Client: What surface does my nanobody cover on its target, the Hypervirulence associated protein TUDOR domain-containing protein from Prauserella flavalba?

The target sequence is MAELKKGNRVRWDAGNQSSVGTVEQKITSDTEAGGRHVAASKDKPQYVVRSEKSGRTAVHHPDKLHPAD

The starting nanobody is QVQLVESGGGLVQAGDSLRLSCAASGRTFSEYVMGWFRQALGKEREFVAVIGGSGGRTYYTDSVKGRFTISRDNAKNTVYLQMNSLKPEDTAVYYCARGTVFTGFDDLHPDEVDYWGQGTQVTVSS

The two are predicted to dock like this:
Amino acid sequence: MAELKKGNRVRWDAGNQSSVGTVEQKITSDTEAGGRHVAASKDKPQYVVRSEKSGRTAVHHPDKLHPAD
Amino acid sequence: QVQLVESGGGLVQAGDSLRLSCAASGRTFSEYVMGWFRQALGKEREFVAVIGGSGGRTYYTDSVKGRFTISRDNAKNTVYLQMNSLKPEDTAVYYCARGTVFTGFDDLHPDEVDYWGQGTQVTVSS
């Protein structure tokens, strides 16, 4: 998978529809966020994305994210 | 890969109680918020309840407060929705959801969900 970076436009599944948004942050170490533990490392990063329609942010593994261009 | 399997739906009368279960596969269940959504015929899927990874924080949509209780058993990788005092307007397919929120939460949005269950039908007759 190509490396994602801040500003990339991505899509992911959101139930019966896809969501489209923008990568805002790469997480490369364990952190506490949103009432839960987010497990990440440099080898297994996660990405904070912001939905275009809802404005909500979420954390997704790169294998859940696909280029939207 | 994670699978979420709901069970416990059925046909009941108004005023009855029903408990839904959602079994999750995989490891690290306690690292995720879990939620329930519902979708009535002809309507969009709506948030019902969400519970934090440790089970301490819970939030509900207004229409179910005081009647529904979300809980989880991390040893069994299972989340529950106890539904009391059921009303015909609770009729819907109920979906289990695993949440990947980043900021604080007082609800759960589909954009914050990475895995969904297939759903279980709850029908409340008057």
């Amino acid at each position: 998978m190509a490396e994602l970076k801040k500003g990339n436009r991505v899509r992911w599944d959101a139930g019966n529809q896809s969501s489209v948004g923008t990568v805002e942050q790469k997480i490369t170490s364990d952190t506490e966020a949103g009432g839960r533990h987010v497990a990440a490392s440099k080898d297994k990063p996660q990405y904070v994305v912001r939905s275009e329609k809802s404005g909500r942010t979420a954390v997704h593994h790169p294998d859940k994210l696909h280029p939207a261009d | 890969q994670v699978q979420l399997v709901e069970s416990g739906g059925g046909l009941v009368q108004a005023g009855d109680s029903l408990r839904l279960s959602c079994a999750a596969s995989g490891r690290t269940f306690s690292e995720y918020v879990m939620g329930w959504f519902r979708q009535a015929l002809g309507k969009e899927r709506e948030f019902v309840a969400v519970i934090g990874g440790s089970g301490g924080r819970t939030y509900y949509t207004d229409s179910v407060k005081g009647r529904f209780t979300i809980s989880r058993d991390n040893a069994k990788n299972t989340v529950y929705l106890q539904m009391n005092s059921l009303k015909p307007e609770d009729t819907a397919v109920y979906y289990c959801a695993r949440g990947t929120v980043f900021t604080g939460f007082d609800d759960l949005h589909p954009d914050e969900v990475d895995y969904w269950g297939q759903g279980t039908q709850v029908t409340v007759s008057s």

Consultant: It covers several strands and adjoining loops, mainly through CDR3. Binder F102 lies against target I27, A33, V48, A58 and V59, while binder D107 and E112 form salt bridges with target R56. All structures and outcomes here are computed, not measured. Numbering is sequential along each chain, and each round alters the baseline, the best binder so far.

Client: Tighter or looser binding after F105->N in CDR3?

Consultant: Tighter, by prediction, so it enters the baseline. The phenylalanine rests on target G34, whereas asparagine lies against target R56. A small polar amide may suit that charged neighbor better.

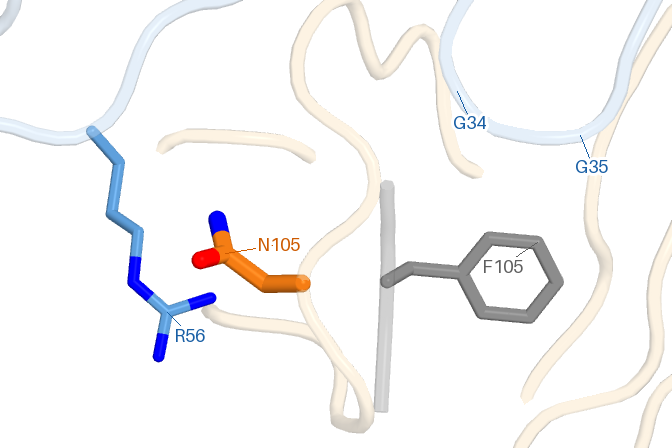
F105->N beside target G34, G35 and R56, with the old side chain gray, the new one orange and target residues blue. In every panel, a dashed line is a polar contact in that particular model; the text goes by what most predictions agree on, which may be fewer bonds.

Client: How does G99->L in CDR3 compare with the baseline in affinity?

Consultant: It is predicted to fall far short. The glycine only grazes target R36, and with leucine no reliable complex emerges. The loop may lack room for a side chain.

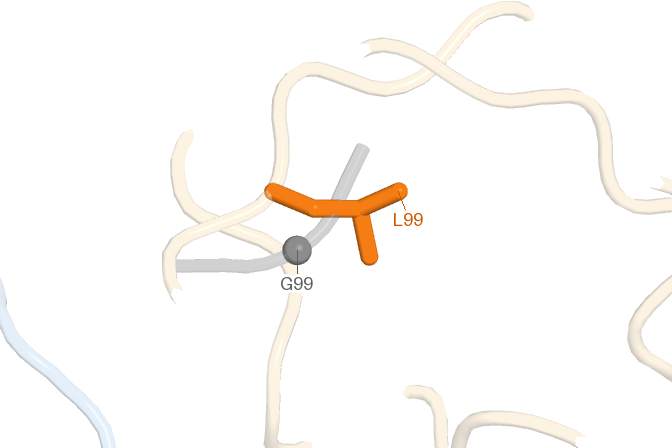
G99->L, with no target residue near enough to draw.

Client: What's the likely effect of G99->K?

Consultant: Likely a large loss in binding, again without a dependable pose. Since both a greasy and a charged side chain fail, I suspect size or backbone shape.

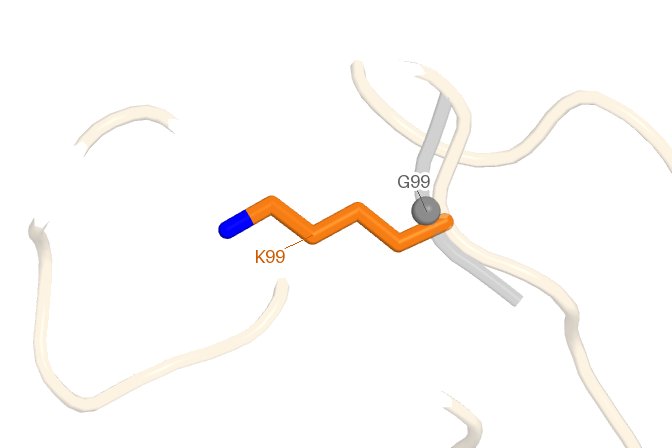
G99->K, with no target residue in drawing range.

Client: Where does D107->K with D111->N, both in CDR3, stand?

Consultant: Far behind in the predictions, with no trustworthy pose. Lysine puts a positive charge where D107 pairs with target R56. Asparagine removes the charge from D111, which hydrogen bonds to target S19, S51 and S54. Either or both could be responsible.

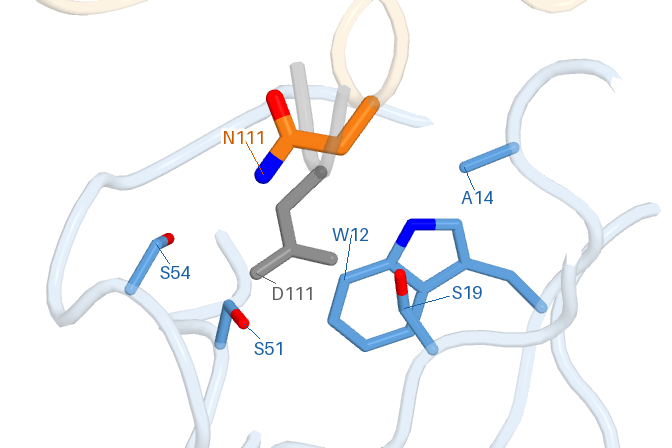
D111->N among target W12, A14, S19, S51 and S54.

Client: Does V113->T in CDR3 make a weaker binder?

Consultant: No, a much stronger one in the prediction, and it carries forward. Valine brushes target A14, and threonine brushes A14 and H60. Such faint contacts don't explain the gain, though a hydroxyl on a similarly shaped side chain might help the loop settle.

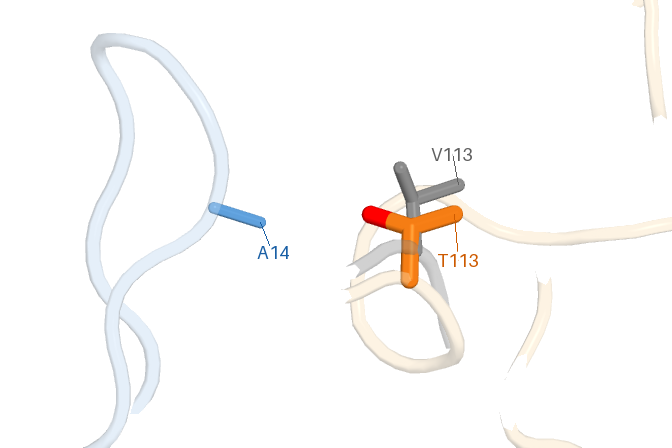
V113->T near target A14.

Client: Tighter or looser after Y32->R in CDR1 together with T113->L?

Consultant: Much looser, as modelled, with no credible complex. Y32 rests against target R36, where another arginine could be repelled, and leucine replaces the hydroxyl at 113 with bulk. I can't separate their effects.

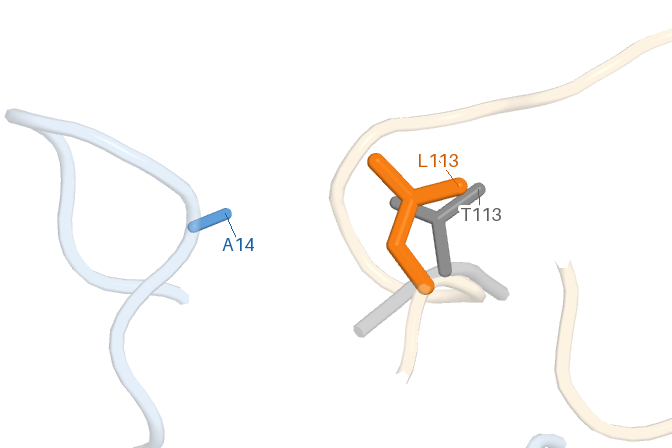
T113->L near target A14.

Client: How does N105->D compare with the baseline?

Consultant: Its predicted affinity falls short. Asparagine touches target R56, but aspartate keeps no stable contact with the target. One might expect a salt bridge, but perhaps a third acid near D107 and E112 is unwelcome.

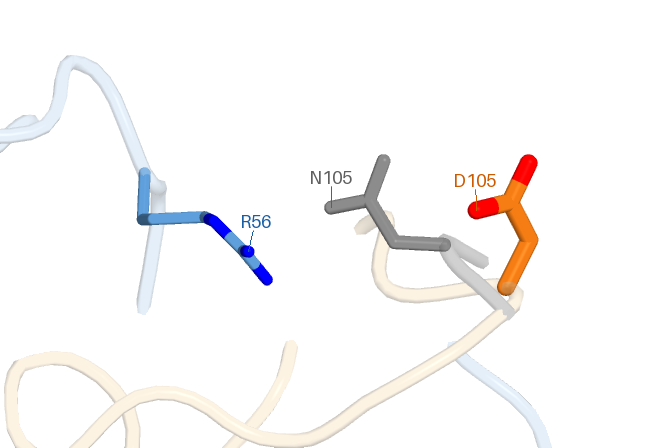
N105->D near target R56.

Client: What's the likely effect of D114->E in CDR3?

Consultant: Likely a loss in binding. Aspartate only skims target H60 and K64. Glutamate leans on H60, forms a salt bridge with K64 and makes a backbone hydrogen bond with target G15. Binder framework residue W116 loses touch with G15, but other hydrogen bonds appear, so the contacts don't account for the decline.

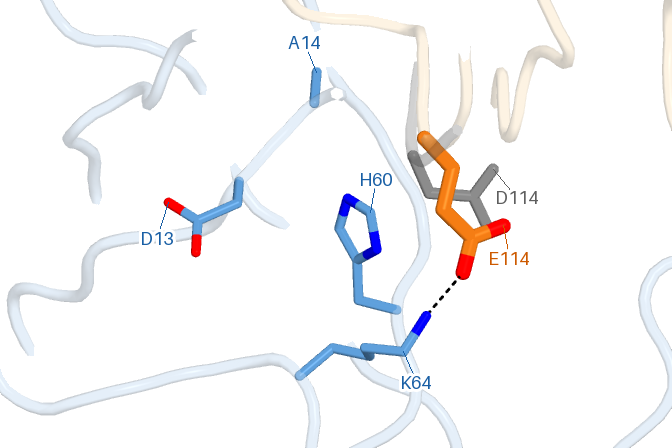
D114->E with target D13, A14, H60 and K64.

Client: Where does G99->A stand?

Consultant: Far behind, by prediction. Alanine has no lasting target contact, and although new contacts form nearby, backbone hydrogen bonds from binder T100 to target V59 and binder V101 to target R36 disappear. Even a methyl group seems to displace the loop, so G99 stays.

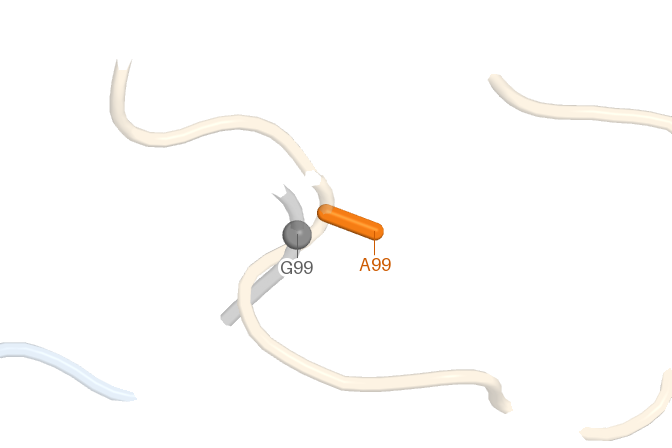
G99->A, with no target residue close enough to show.

Client: Does V101->I in CDR3 weaken binding?

Consultant: Yes, it is predicted to be far weaker. Valine nestles against target G34 and R36 and has a backbone hydrogen bond to R36. Isoleucine retains only the G34 contact, suggesting a fit too snug for another carbon.

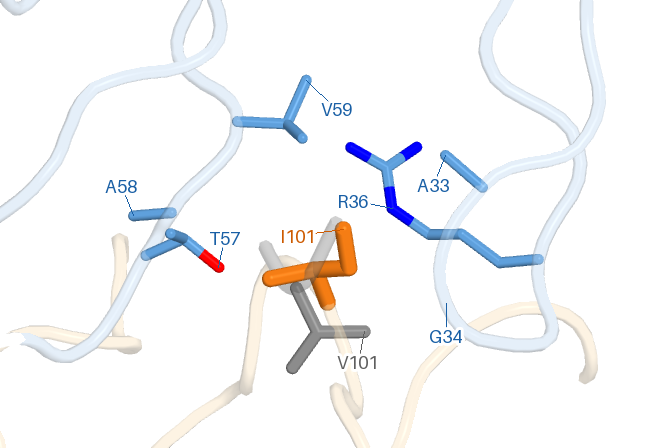
V101->I amid target A33, G34, R36, T57, A58 and V59.

Client: Tighter or looser after E112->V in CDR3?

Consultant: Much looser, computationally. Valine touches target R56, T57 and A58 but cannot form glutamate's salt bridge with R56. Hydrogen bonds also shift around binder T100 and V101. Extra nonpolar contact apparently cannot replace the charge pair.

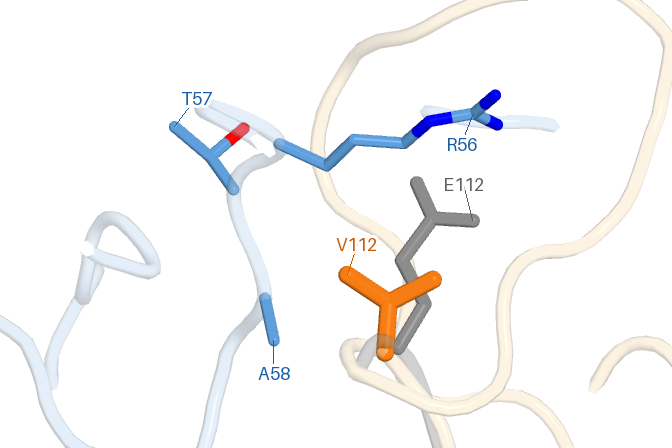
E112->V beside target R56, T57 and A58.

Client: How does Y32->E compare with the baseline?

Consultant: It falls far short in the model, with no reliable pose. Glutamate could in principle attract target R36, but that arginine may need the tyrosine's flat ring to lie against.

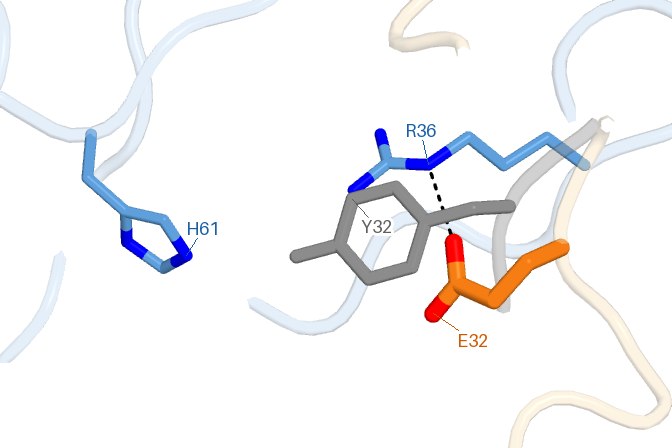
Y32->E with target R36 and H61.

Client: What's the likely effect of G52->T in CDR2 with T100->N in CDR3?

Consultant: Likely a gain in binding, and both join the baseline. Threonine at 52 reaches target G35, where glycine has no steady contact. Asparagine at 100 keeps the hydrogen bonds to target V59's backbone and adds one to target H60. Elsewhere, hydrogen bonds form to target H37, T57 and K64, while contacts with W12 and G15 are lost. Neither substitution can take the credit alone.

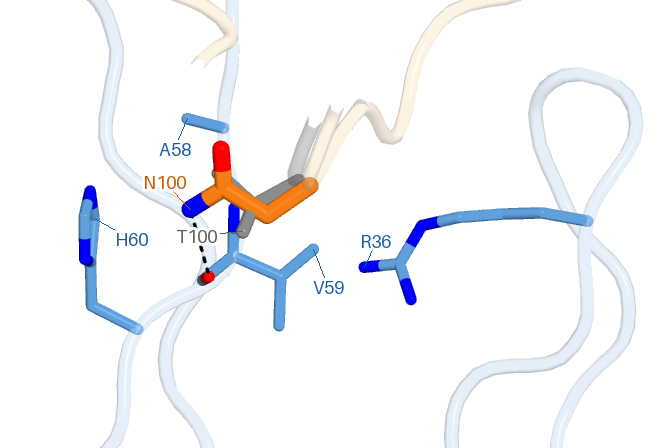
T100->N with target R36, A58, V59 and H60.

Client: Where does D107->S stand?

Consultant: Behind the baseline in predicted binding. The salt bridge to target R56 becomes a hydrogen bond, so the negative charge itself probably matters.

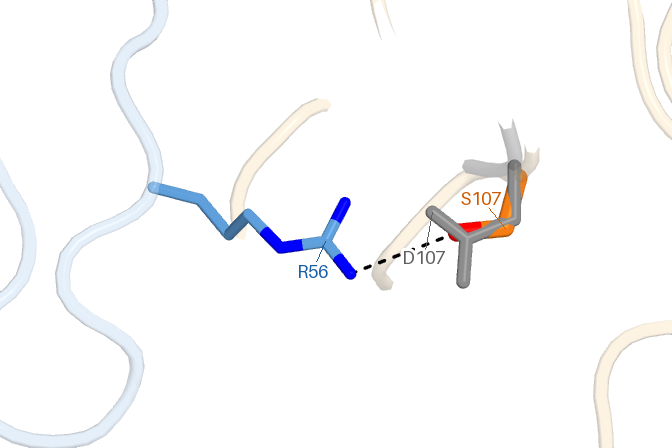
D107->S beside target R56.

Client: Does E112->D with T113->V make a weaker binder?

Consultant: Yes, a far weaker one is predicted, without a convincing pose. The shorter acid may struggle to reach target R56, and valine, near target A14, undoes an earlier gain. Their shares are unknown.

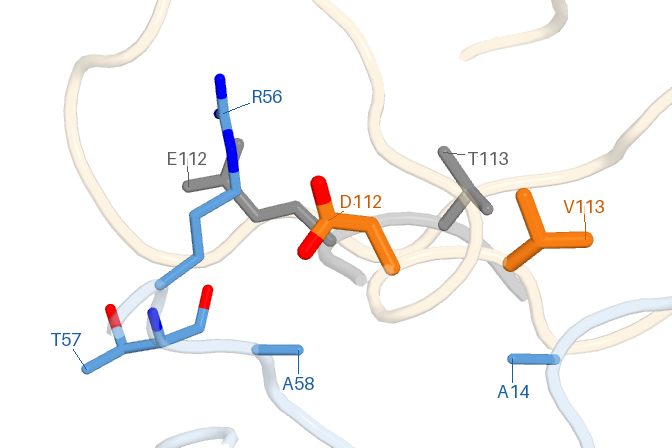
E112->D and T113->V with target A14, R56, T57 and A58.

Client: Tighter or looser after E31->R in CDR1?

Consultant: Neither, really, in the prediction, so E31 stays. Both side chains touch target H37. Arginine adds target A39, and the backbone hydrogen bond moves from H37 to R36. Charge seems unimportant here.

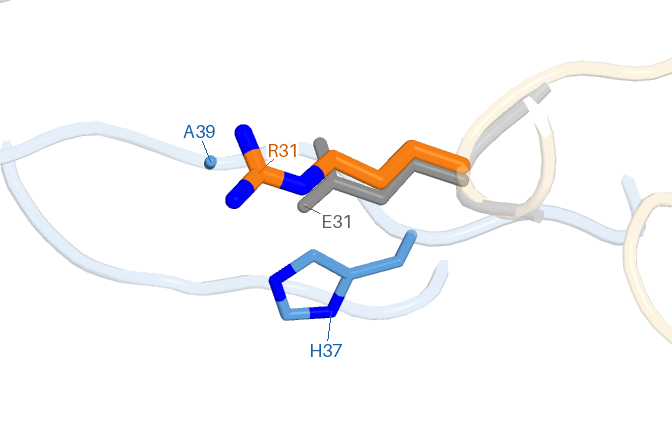
E31->R beside target H37 and A39.

Client: How does N100->E compare with the baseline?

Consultant: It is predicted to fall far short, with no dependable complex. Asparagine hydrogen bonds to target V59 and H60. Like threonine, it has a side chain that can donate a hydrogen bond, which the longer, charged glutamate cannot normally do. That may be the problem.

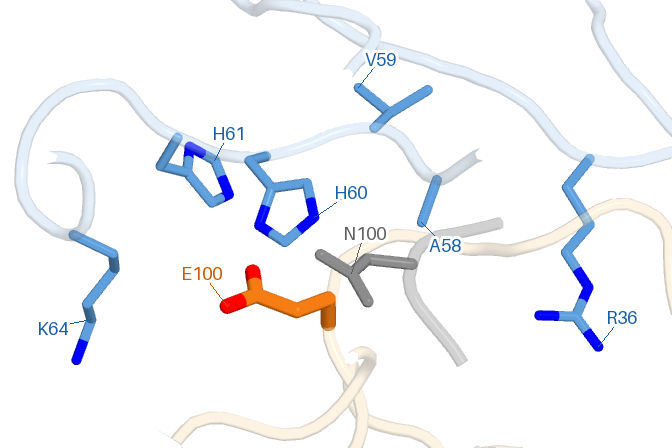
N100->E with target R36, A58, V59, H60, H61 and K64.

Client: Which design comes out best overall?

Consultant: The one carrying G52->T, T100->N, F105->N and V113->T. It has a confidently modelled interface and is predicted to bind far better than the start.

Its sequence is QVQLVESGGGLVQAGDSLRLSCAASGRTFSEYVMGWFRQALGKEREFVAVITGSGGRTYYTDSVKGRFTISRDNAKNTVYLQMNSLKPEDTAVYYCARGNVFTGNDDLHPDETDYWGQGTQVTVSS

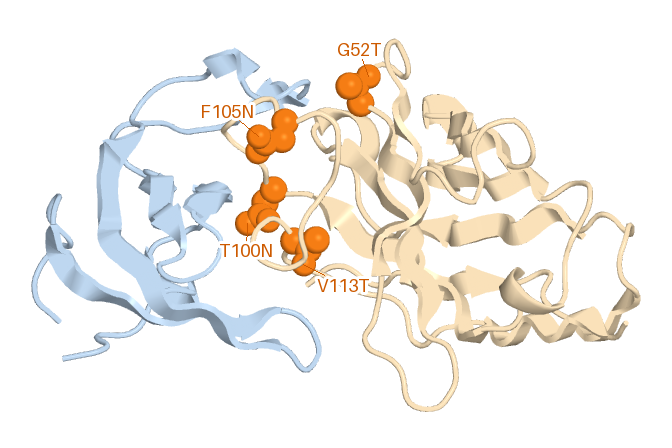
The final complex, with the target pale blue, the binder pale orange and side chains differing from the start as orange spheres.

Client: So what does this target want from a binder?

Consultant: The predictions favor a closely fitted CDR3, with glycine at binder position 99, a short neutral hydrogen bond donor at 100 facing target V59 and H60, and valine at 101 against target G34 and R36. Binder F102 covers the hydrophobic patch and D111 engages the target's serines, though neither is varied alone.

Around target R56, they favor binder D107 and E112 for salt bridges, with neutral asparagine at 105. They also favor binder Y32 against target R36, threonine at 113 and, alongside N100, threonine at 52. Position 31 accepts either charge.

They argue against any side chain at 99, extra bulk at 101, and removing either acid that pairs with R56. They also disfavor acids at 32, 100 or 105 and a longer one at 114, even where a positive target residue lies close by.